Scientist: This site on the bacterial ferric uptake regulation protein mixes several arginines and an aspartate with tyrosines and small side chains, largely on helices. A binder has to accommodate both charges and replace the hydrogen bonds that polar groups lose when water is displaced.

The target sequence is: MLLMNKQNILILKDILRKENLRYTSQRQAIWDEIRNSQEHRDAEDIYLSIRNNGYNVSRATVYRTIDVLVKNRLVRKMDVGNGRSLYEPRLDDGHHDHMICTETGDIIEFFNENLENLQEKIANDYGYTVIRHVHQLFVKPLKK

The starting minibinder, 64 residues long, is: MNPSEMTAKEYAEYYQNMSRREYEEFKEFAEQYVDFDALVADEDELRSNPEFTELMRRFLIQKQ

Backbone model:
């Protein structure tokens, strides 16, 4: 367990150095919050959680750190409409599909084997194989 | 709050407490003129950065 944390610390340090940012416990806490969360959170929720854990950090620092993580493909940004984005760790499992309800803001993860096979078939027909994909379906409730 | 009446300290504090949406709008605005990452590289010294102060002032005035 400590060895995995050590690798994540080194990865973050390298990325922050590349982006001309200082490594700080605050930025580590932001990455740890996103990486270990089971929930899809917006930037305000991440900020409040970090503050609740005793870190003195500005909102701008949180946003800038998140943007660095997105740029370096550690975090995925999901636009849910109305100018709001949610953030999740890129687990690099290659398959990450969501439905986003534009009326409620609900986010529903899904997996469908037929969709997965169709995507692979399309890529193969062009001479490629799928490494990863992201589907975002914008939906509304069915009328009852 | 009147943007033309804010101090450099007040502009820095505004930046540090922006909503995510407003932060993205400011970044997009500032990138028209400068490298944003270079502009805000020293987050503790923003109120001593006249380029940051001027861009934040212009941003807030245009939003009125």
């Amino acid at each position: 367990m400590l060895l995995m944390n050590k690798q994540n610390i080194l990865i973050l340090k390298d990325i922050l150095r590349k982006e001309n940012l200082r490594y700080t416990s605050q930025r580590q806490a932001i990455w740890d919050e996103i990486r270990n969360s089971q929930e899809h959170r917006d930037a305000e929720d991440i900020y409040l959680s970090i503050r609740n854990n005793g870190y003195n950090v500005s909102r701008a620092t949180v946003y800038r750190t998140i943007d660095v993580l997105v740029k370096n493909r550690l975090v995925r940004k999901m636009d849910v409409g109305n100018g709001r984005s949610l953030y999740e760790p890129r687990l690099d499992d290659g398959h990450h599909d969501h439905m986003i309800c534009t009326e409620t803001g609900d986010i529903i993860e899904f997996f469908n084997e037929n969709l997965e096979n169709l995507q692979e078939k399309i890529a193969n027909d062009y001479g490629y194989t799928v490494i990863r994909h992201v589907h975002q379906l914008f939906v509304k409730p069915l009328k009852k | 709050m009147n943007p033309s009446e804010m101090t450099a300290k007040e502009y820095a504090e505004y930046y540090q407490n922006m909503s995510r949406r407003e932060y993205e709008e400011f970044k997009e605005f500032a990138e028209q003129y400068v490298d944003f990452d270079a502009l805000v590289a020293d987050e503790d010294e923003l109120r001593s950065n006249p380029e940051f102060t001027e861009l934040m002032r212009r941003f807030l005035i245009q939003k009125q």

Colleague: The structures and binding effects discussed here all come from computation, and none is an experimental measurement. Each variant is built on the running best and compared with it.

Scientist: What does V40T do, in the binder's third helix?

Colleague: It is predicted to improve binding, and it becomes the running best. Valine rests against target R64 and hydrogen-bonds to it through the backbone. Threonine, similar in shape, keeps that bond and adds one from its hydroxyl. Binder D37 also gains packing and a salt bridge with R64, while binder E43 trades its salt bridges to target R27 and R64 for a hydrogen bond to target S58. The benefit plausibly comes from this rearranged polar network.

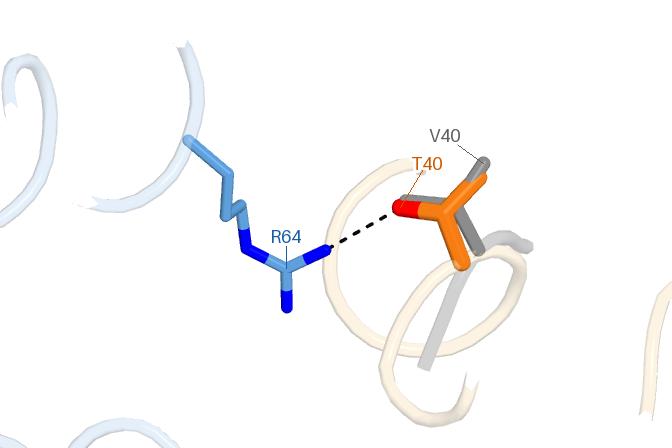
V40T beside target R64, with the old side chain in gray, the new one in orange and the target in blue. Throughout, dashed lines are the polar contacts of just the one model drawn; the discussion ignores those that don't recur across predictions.

Scientist: And A41F, at the next position?

Colleague: That is expected to hurt badly. Alanine only grazes target N20, L21, R27 and R64, whereas phenylalanine settles against N20. The ring may be too bulky for this mostly polar spot, though the contacts don't establish that.

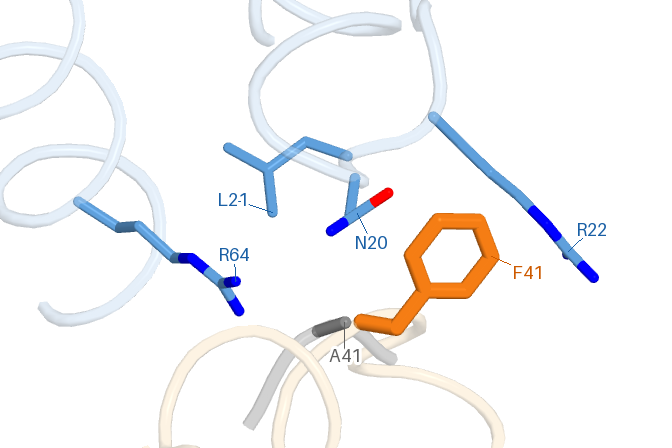
A41F with target N20, L21, R22 and R64.

Scientist: What about T40S?

Colleague: It is predicted to impair binding, so threonine stays. Serine keeps the backbone bond to target R64 but loses the side-chain one. Binder D37 also loses its packing and salt bridge there, and new contacts from binder L39 and A41 apparently don't compensate. Threonine's methyl group may help aim the hydroxyl.

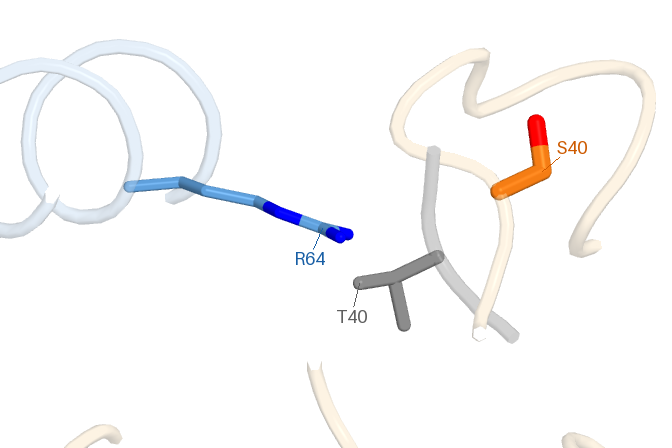
T40S next to target R64.

Scientist: In the second helix, how does R20K fare?

Colleague: Binding is predicted to be strongly impaired. Arginine lies against target A43 and Y63, forms a salt bridge with target D67, and hydrogen-bonds to Y63 through both its backbone and its side chain. Lysine retains much of this, but loses the A43 packing and the side-chain bond to the Y63 backbone. Binder E24 also loses its salt bridge to target K77 and sits near the like-charged D67. Positive charge alone seems insufficient here.

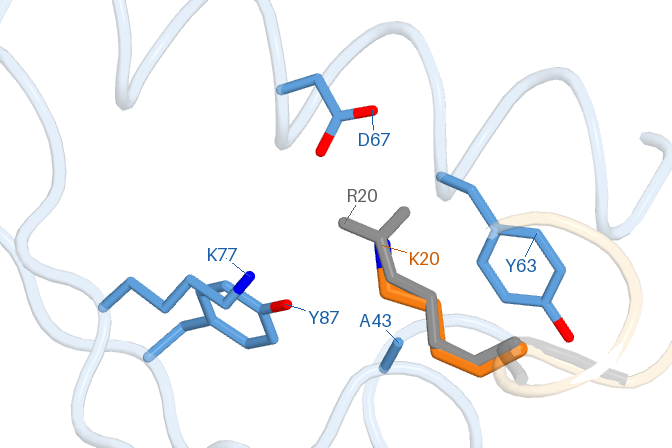
R20K among target A43, Y63, D67, K77 and Y87.

Scientist: What happens with Y23A, a turn further along?

Colleague: It is expected to hurt a great deal. The tyrosine ring packs against target A60 and Y63, while alanine scarcely reaches A60, and the binder adopts a different pose. That suggests the ring helps set how the binder sits on the target.

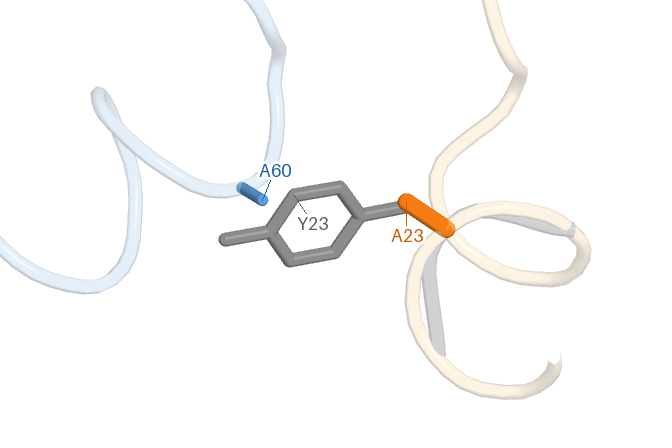
Y23A near target A60, with the old binder laid onto the new pose.

Scientist: And N17K, in the first helix?

Colleague: This mutation is predicted to impair binding severely. Both side chains only brush target R59, but neighboring binder Q16 loses its backbone hydrogen bond to target A60. Placing a positive lysine beside an arginine may be unfavorable, although such light contact hardly explains so large an effect.

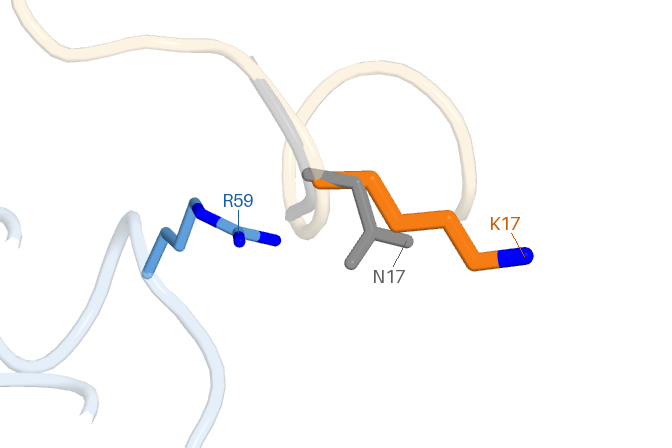
N17K beside target R59.

Scientist: Back at binder position 20, what does R20Y do?

Colleague: It is expected to hurt substantially. Tyrosine still packs against target A43 and Y63 and adds a hydrogen bond to target Y87, but gives up the D67 salt bridge and the bond to the Y63 backbone. Binder M18 loses its bond to Y63, and binder Y23 comes off target A60. New polar contacts appear elsewhere, yet they seem a poor exchange for what arginine supports.

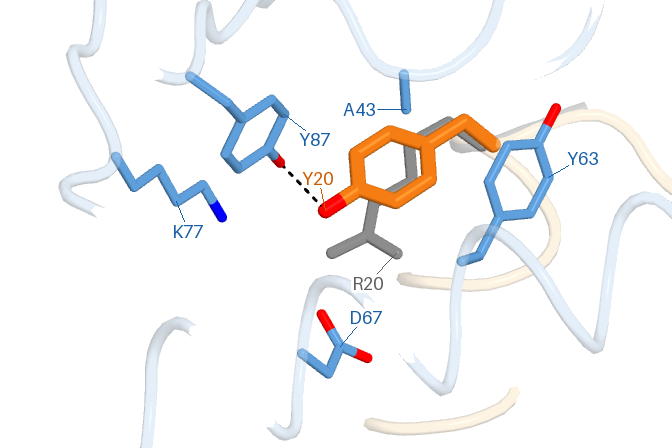
R20Y with target A43, Y63, D67, K77 and Y87.

Scientist: And R20N?

Colleague: That is predicted to impair binding greatly, so arginine remains. The variant cannot be placed reliably on the target, leaving no new contacts to interpret. A short, neutral asparagine presumably cannot both lie along target Y63 and pair with D67.

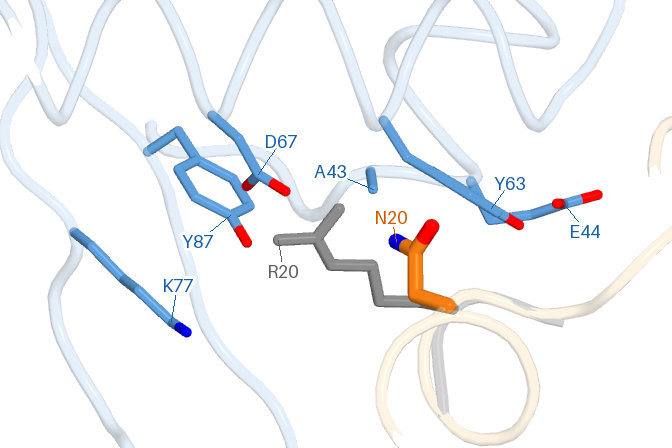
R20N laid onto the earlier design's pose, with target A43, E44, Y63, D67, K77 and Y87.

Scientist: What if D37E in the third helix comes with E43D and D44E in the following loop?

Colleague: Together they are expected to hurt. Every charge is preserved, but reach changes. Binder E37 keeps the salt bridge and backbone bond to target R64 but loses the packing. Binder D43 still hydrogen-bonds to target T61, but no longer to S58 or the T61 backbone. Binder position 44 loses a faint contact with target R22. Side-chain length probably matters, though no single mutation can be blamed.

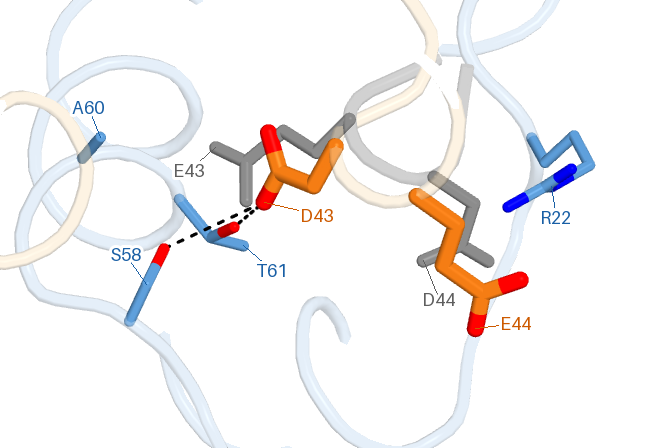
E43D and D44E with target R22, S58, A60 and T61.

Scientist: How about E45K, in the same loop?

Colleague: It is expected to help, and it joins V40T in the running best. Neither side chain contacts the target steadily, but binder D42 gains a salt bridge with target R22. Reversing one charge in this very acidic stretch may ease internal repulsion and let D42 find that partner.

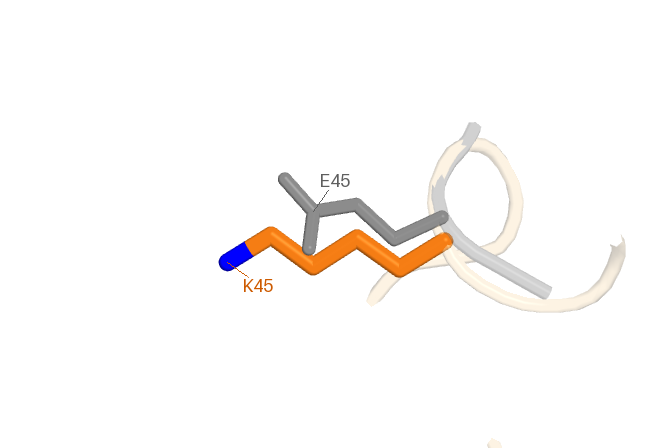
E45K, with no target residue close enough to be drawn.

Scientist: What comes of combining Y23W and K27I in the second helix with D44S in the loop?

Colleague: The combination is predicted to impair binding sharply. Tryptophan keeps tyrosine's packing against target A60 and Y63 and extends to R64 and D67. Isoleucine loses lysine's faint contact with D67, while serine, like aspartate, just skims target R22. Meanwhile binder D37 loses its packing against R64, and binder Q16 and E43 lose bonds to the target backbone. The larger ring may crowd its neighbors, but its effect isn't isolated.

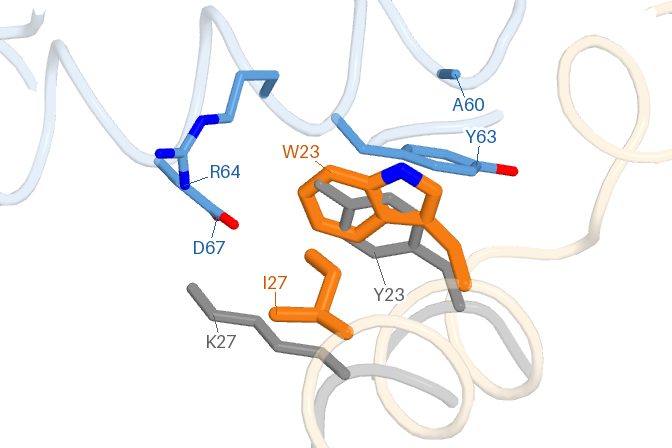
Y23W and K27I with target A60, Y63, R64 and D67.

Scientist: And A38E, in the third helix?

Colleague: That one is expected to hurt. Neither residue has a lasting target contact, but the salt bridge from binder D42 to target R22 disappears, as does the backbone bond from binder Q16 to target A60. Another acid near the acidic loop could unsettle it.

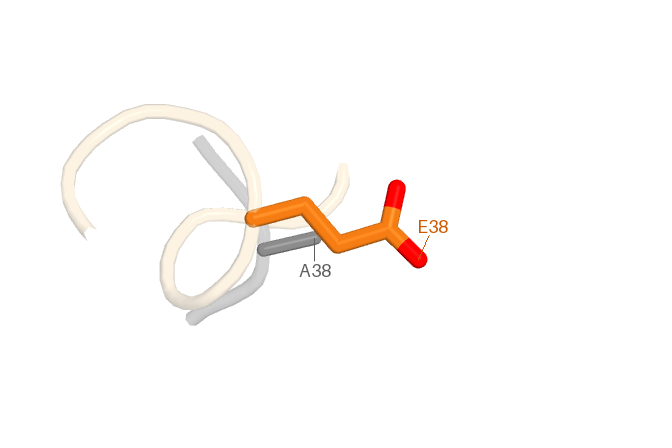
A38E, with no target residue near enough to show.

Scientist: What does E43M do in that loop?

Colleague: It is predicted to impair binding by a wide margin. Glutamate hydrogen-bonds to target S58 and to both the side chain and backbone of T61. Methionine makes only glancing contact with S58, A60 and T61, and the pose shifts. These hydroxyls and the backbone amide appear to need a good hydrogen-bond acceptor, which methionine lacks.

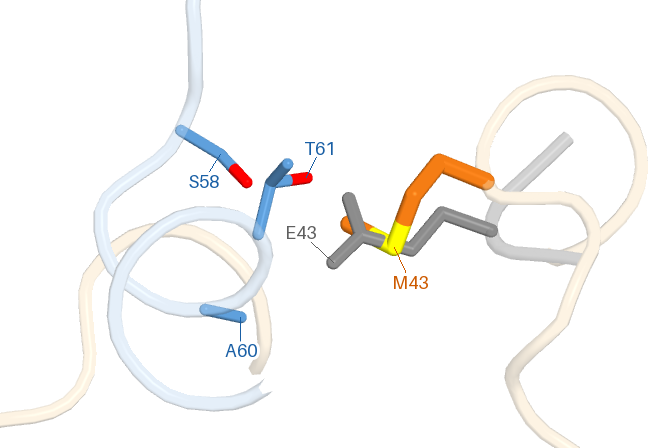
E43M near target S58, A60 and T61.

Scientist: How does E31N fare, in the second helix?

Colleague: It is predicted to improve binding and is carried forward. The mutation removes a negative charge, but neither residue engages the target steadily, so the contacts don't explain the gain.

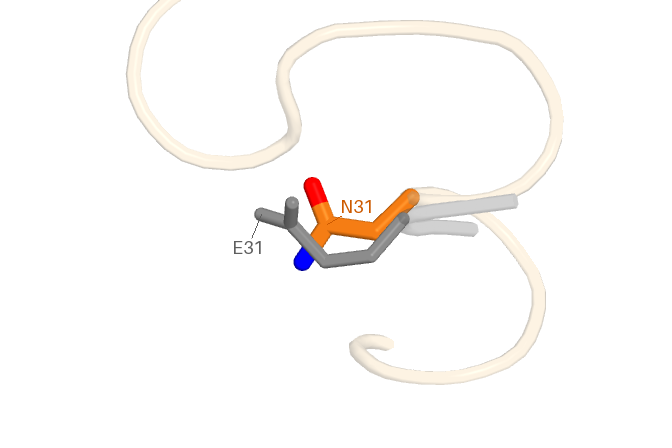
E31N, with no target residue within drawing range.

Scientist: And M1Q, at the binder's amino terminus?

Colleague: Predicted binding is essentially unchanged, and the running best stays as it is. Neither methionine nor glutamine makes a steady target contact there.

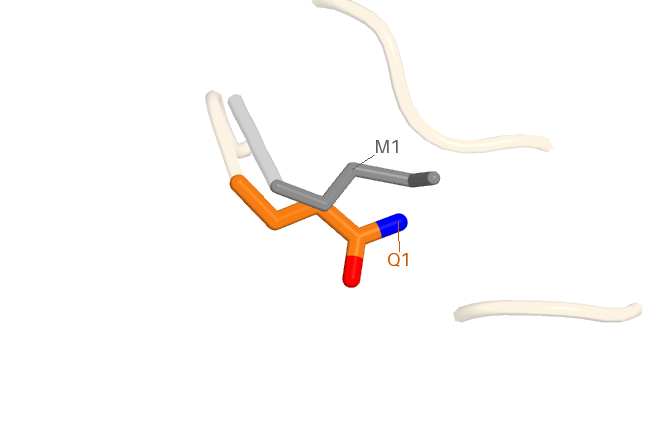
M1Q, with no target residue close enough to appear.

Scientist: What about M1Q together with A12V in the first helix and E24D in the second?

Colleague: The set is expected to help, and all three enter the running best. Binder positions 1 and 12 have no steady target contact before or after, and position 24 remains an acid near target D67. Binder N17 gains a hydrogen bond to target R59. Binder R20 loses its proximity to the like-charged target K77, but also its bond to the Y63 backbone. M1Q is neutral alone, which hints at the other mutations without separating them. The bond from binder Q16 to target A60 is lost here too, so its loss alone is a weak explanation for earlier setbacks.

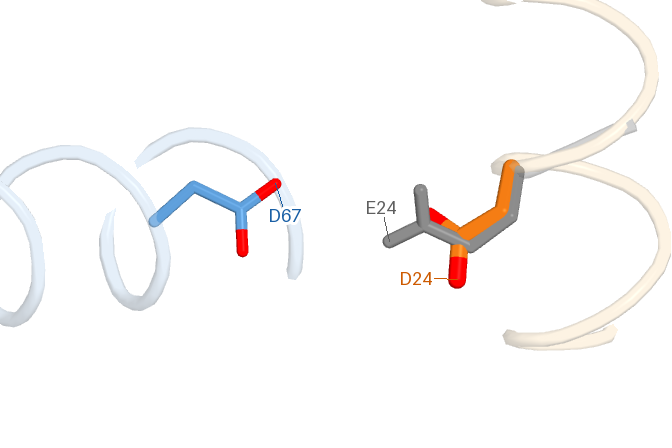
E24D beside target D67.

Scientist: Which design comes out best overall?

Colleague: The one carrying M1Q, A12V, E24D, E31N, V40T and E45K. It is predicted to bind far better than the start, and its interface is modelled with confidence.

Its sequence is: QNPSEMTAKEYVEYYQNMSRREYDEFKEFANQYVDFDALTADEDKLRSNPEFTELMRRFLIQKQ

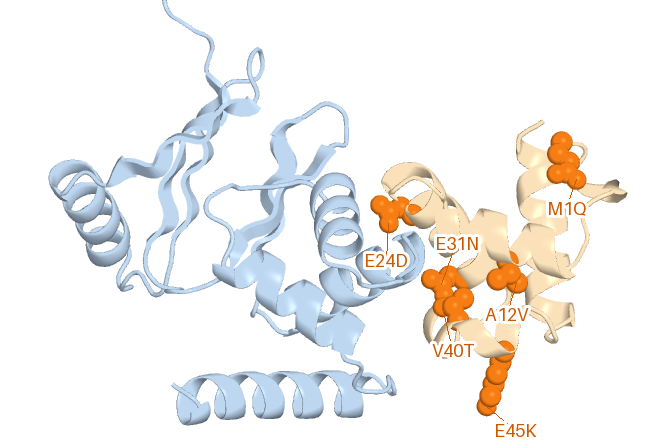
The whole final complex, with the target in pale blue, the binder in pale orange and side chains that differ from the start as orange spheres.

Scientist: So what does this target want from a binder?

Colleague: The predictions favor aromatic packing over target A60 and Y63, flanked by well-fitted polar contacts. Binder Y15 and Y23 supply the rings, while binder R20 lies along Y63 and pairs with target D67. Binder Q16, N17, M18 and R21 add hydrogen bonds to target R59, Y63 and N82. Target R64 is best served by an aspartate at binder position 37 and a threonine at 40, and target S58 and T61 by an acceptor with glutamate's reach at binder position 43.

On the binder, the predictions argue against replacing R20, even with lysine, removing the ring at 23, or making 43 hydrophobic. They also disfavor serine at 40, a bulky ring at 41 and lysine at 17. Away from direct contact they lean toward fewer acids, as at positions 31, 38 and 45, although the reason is uncertain.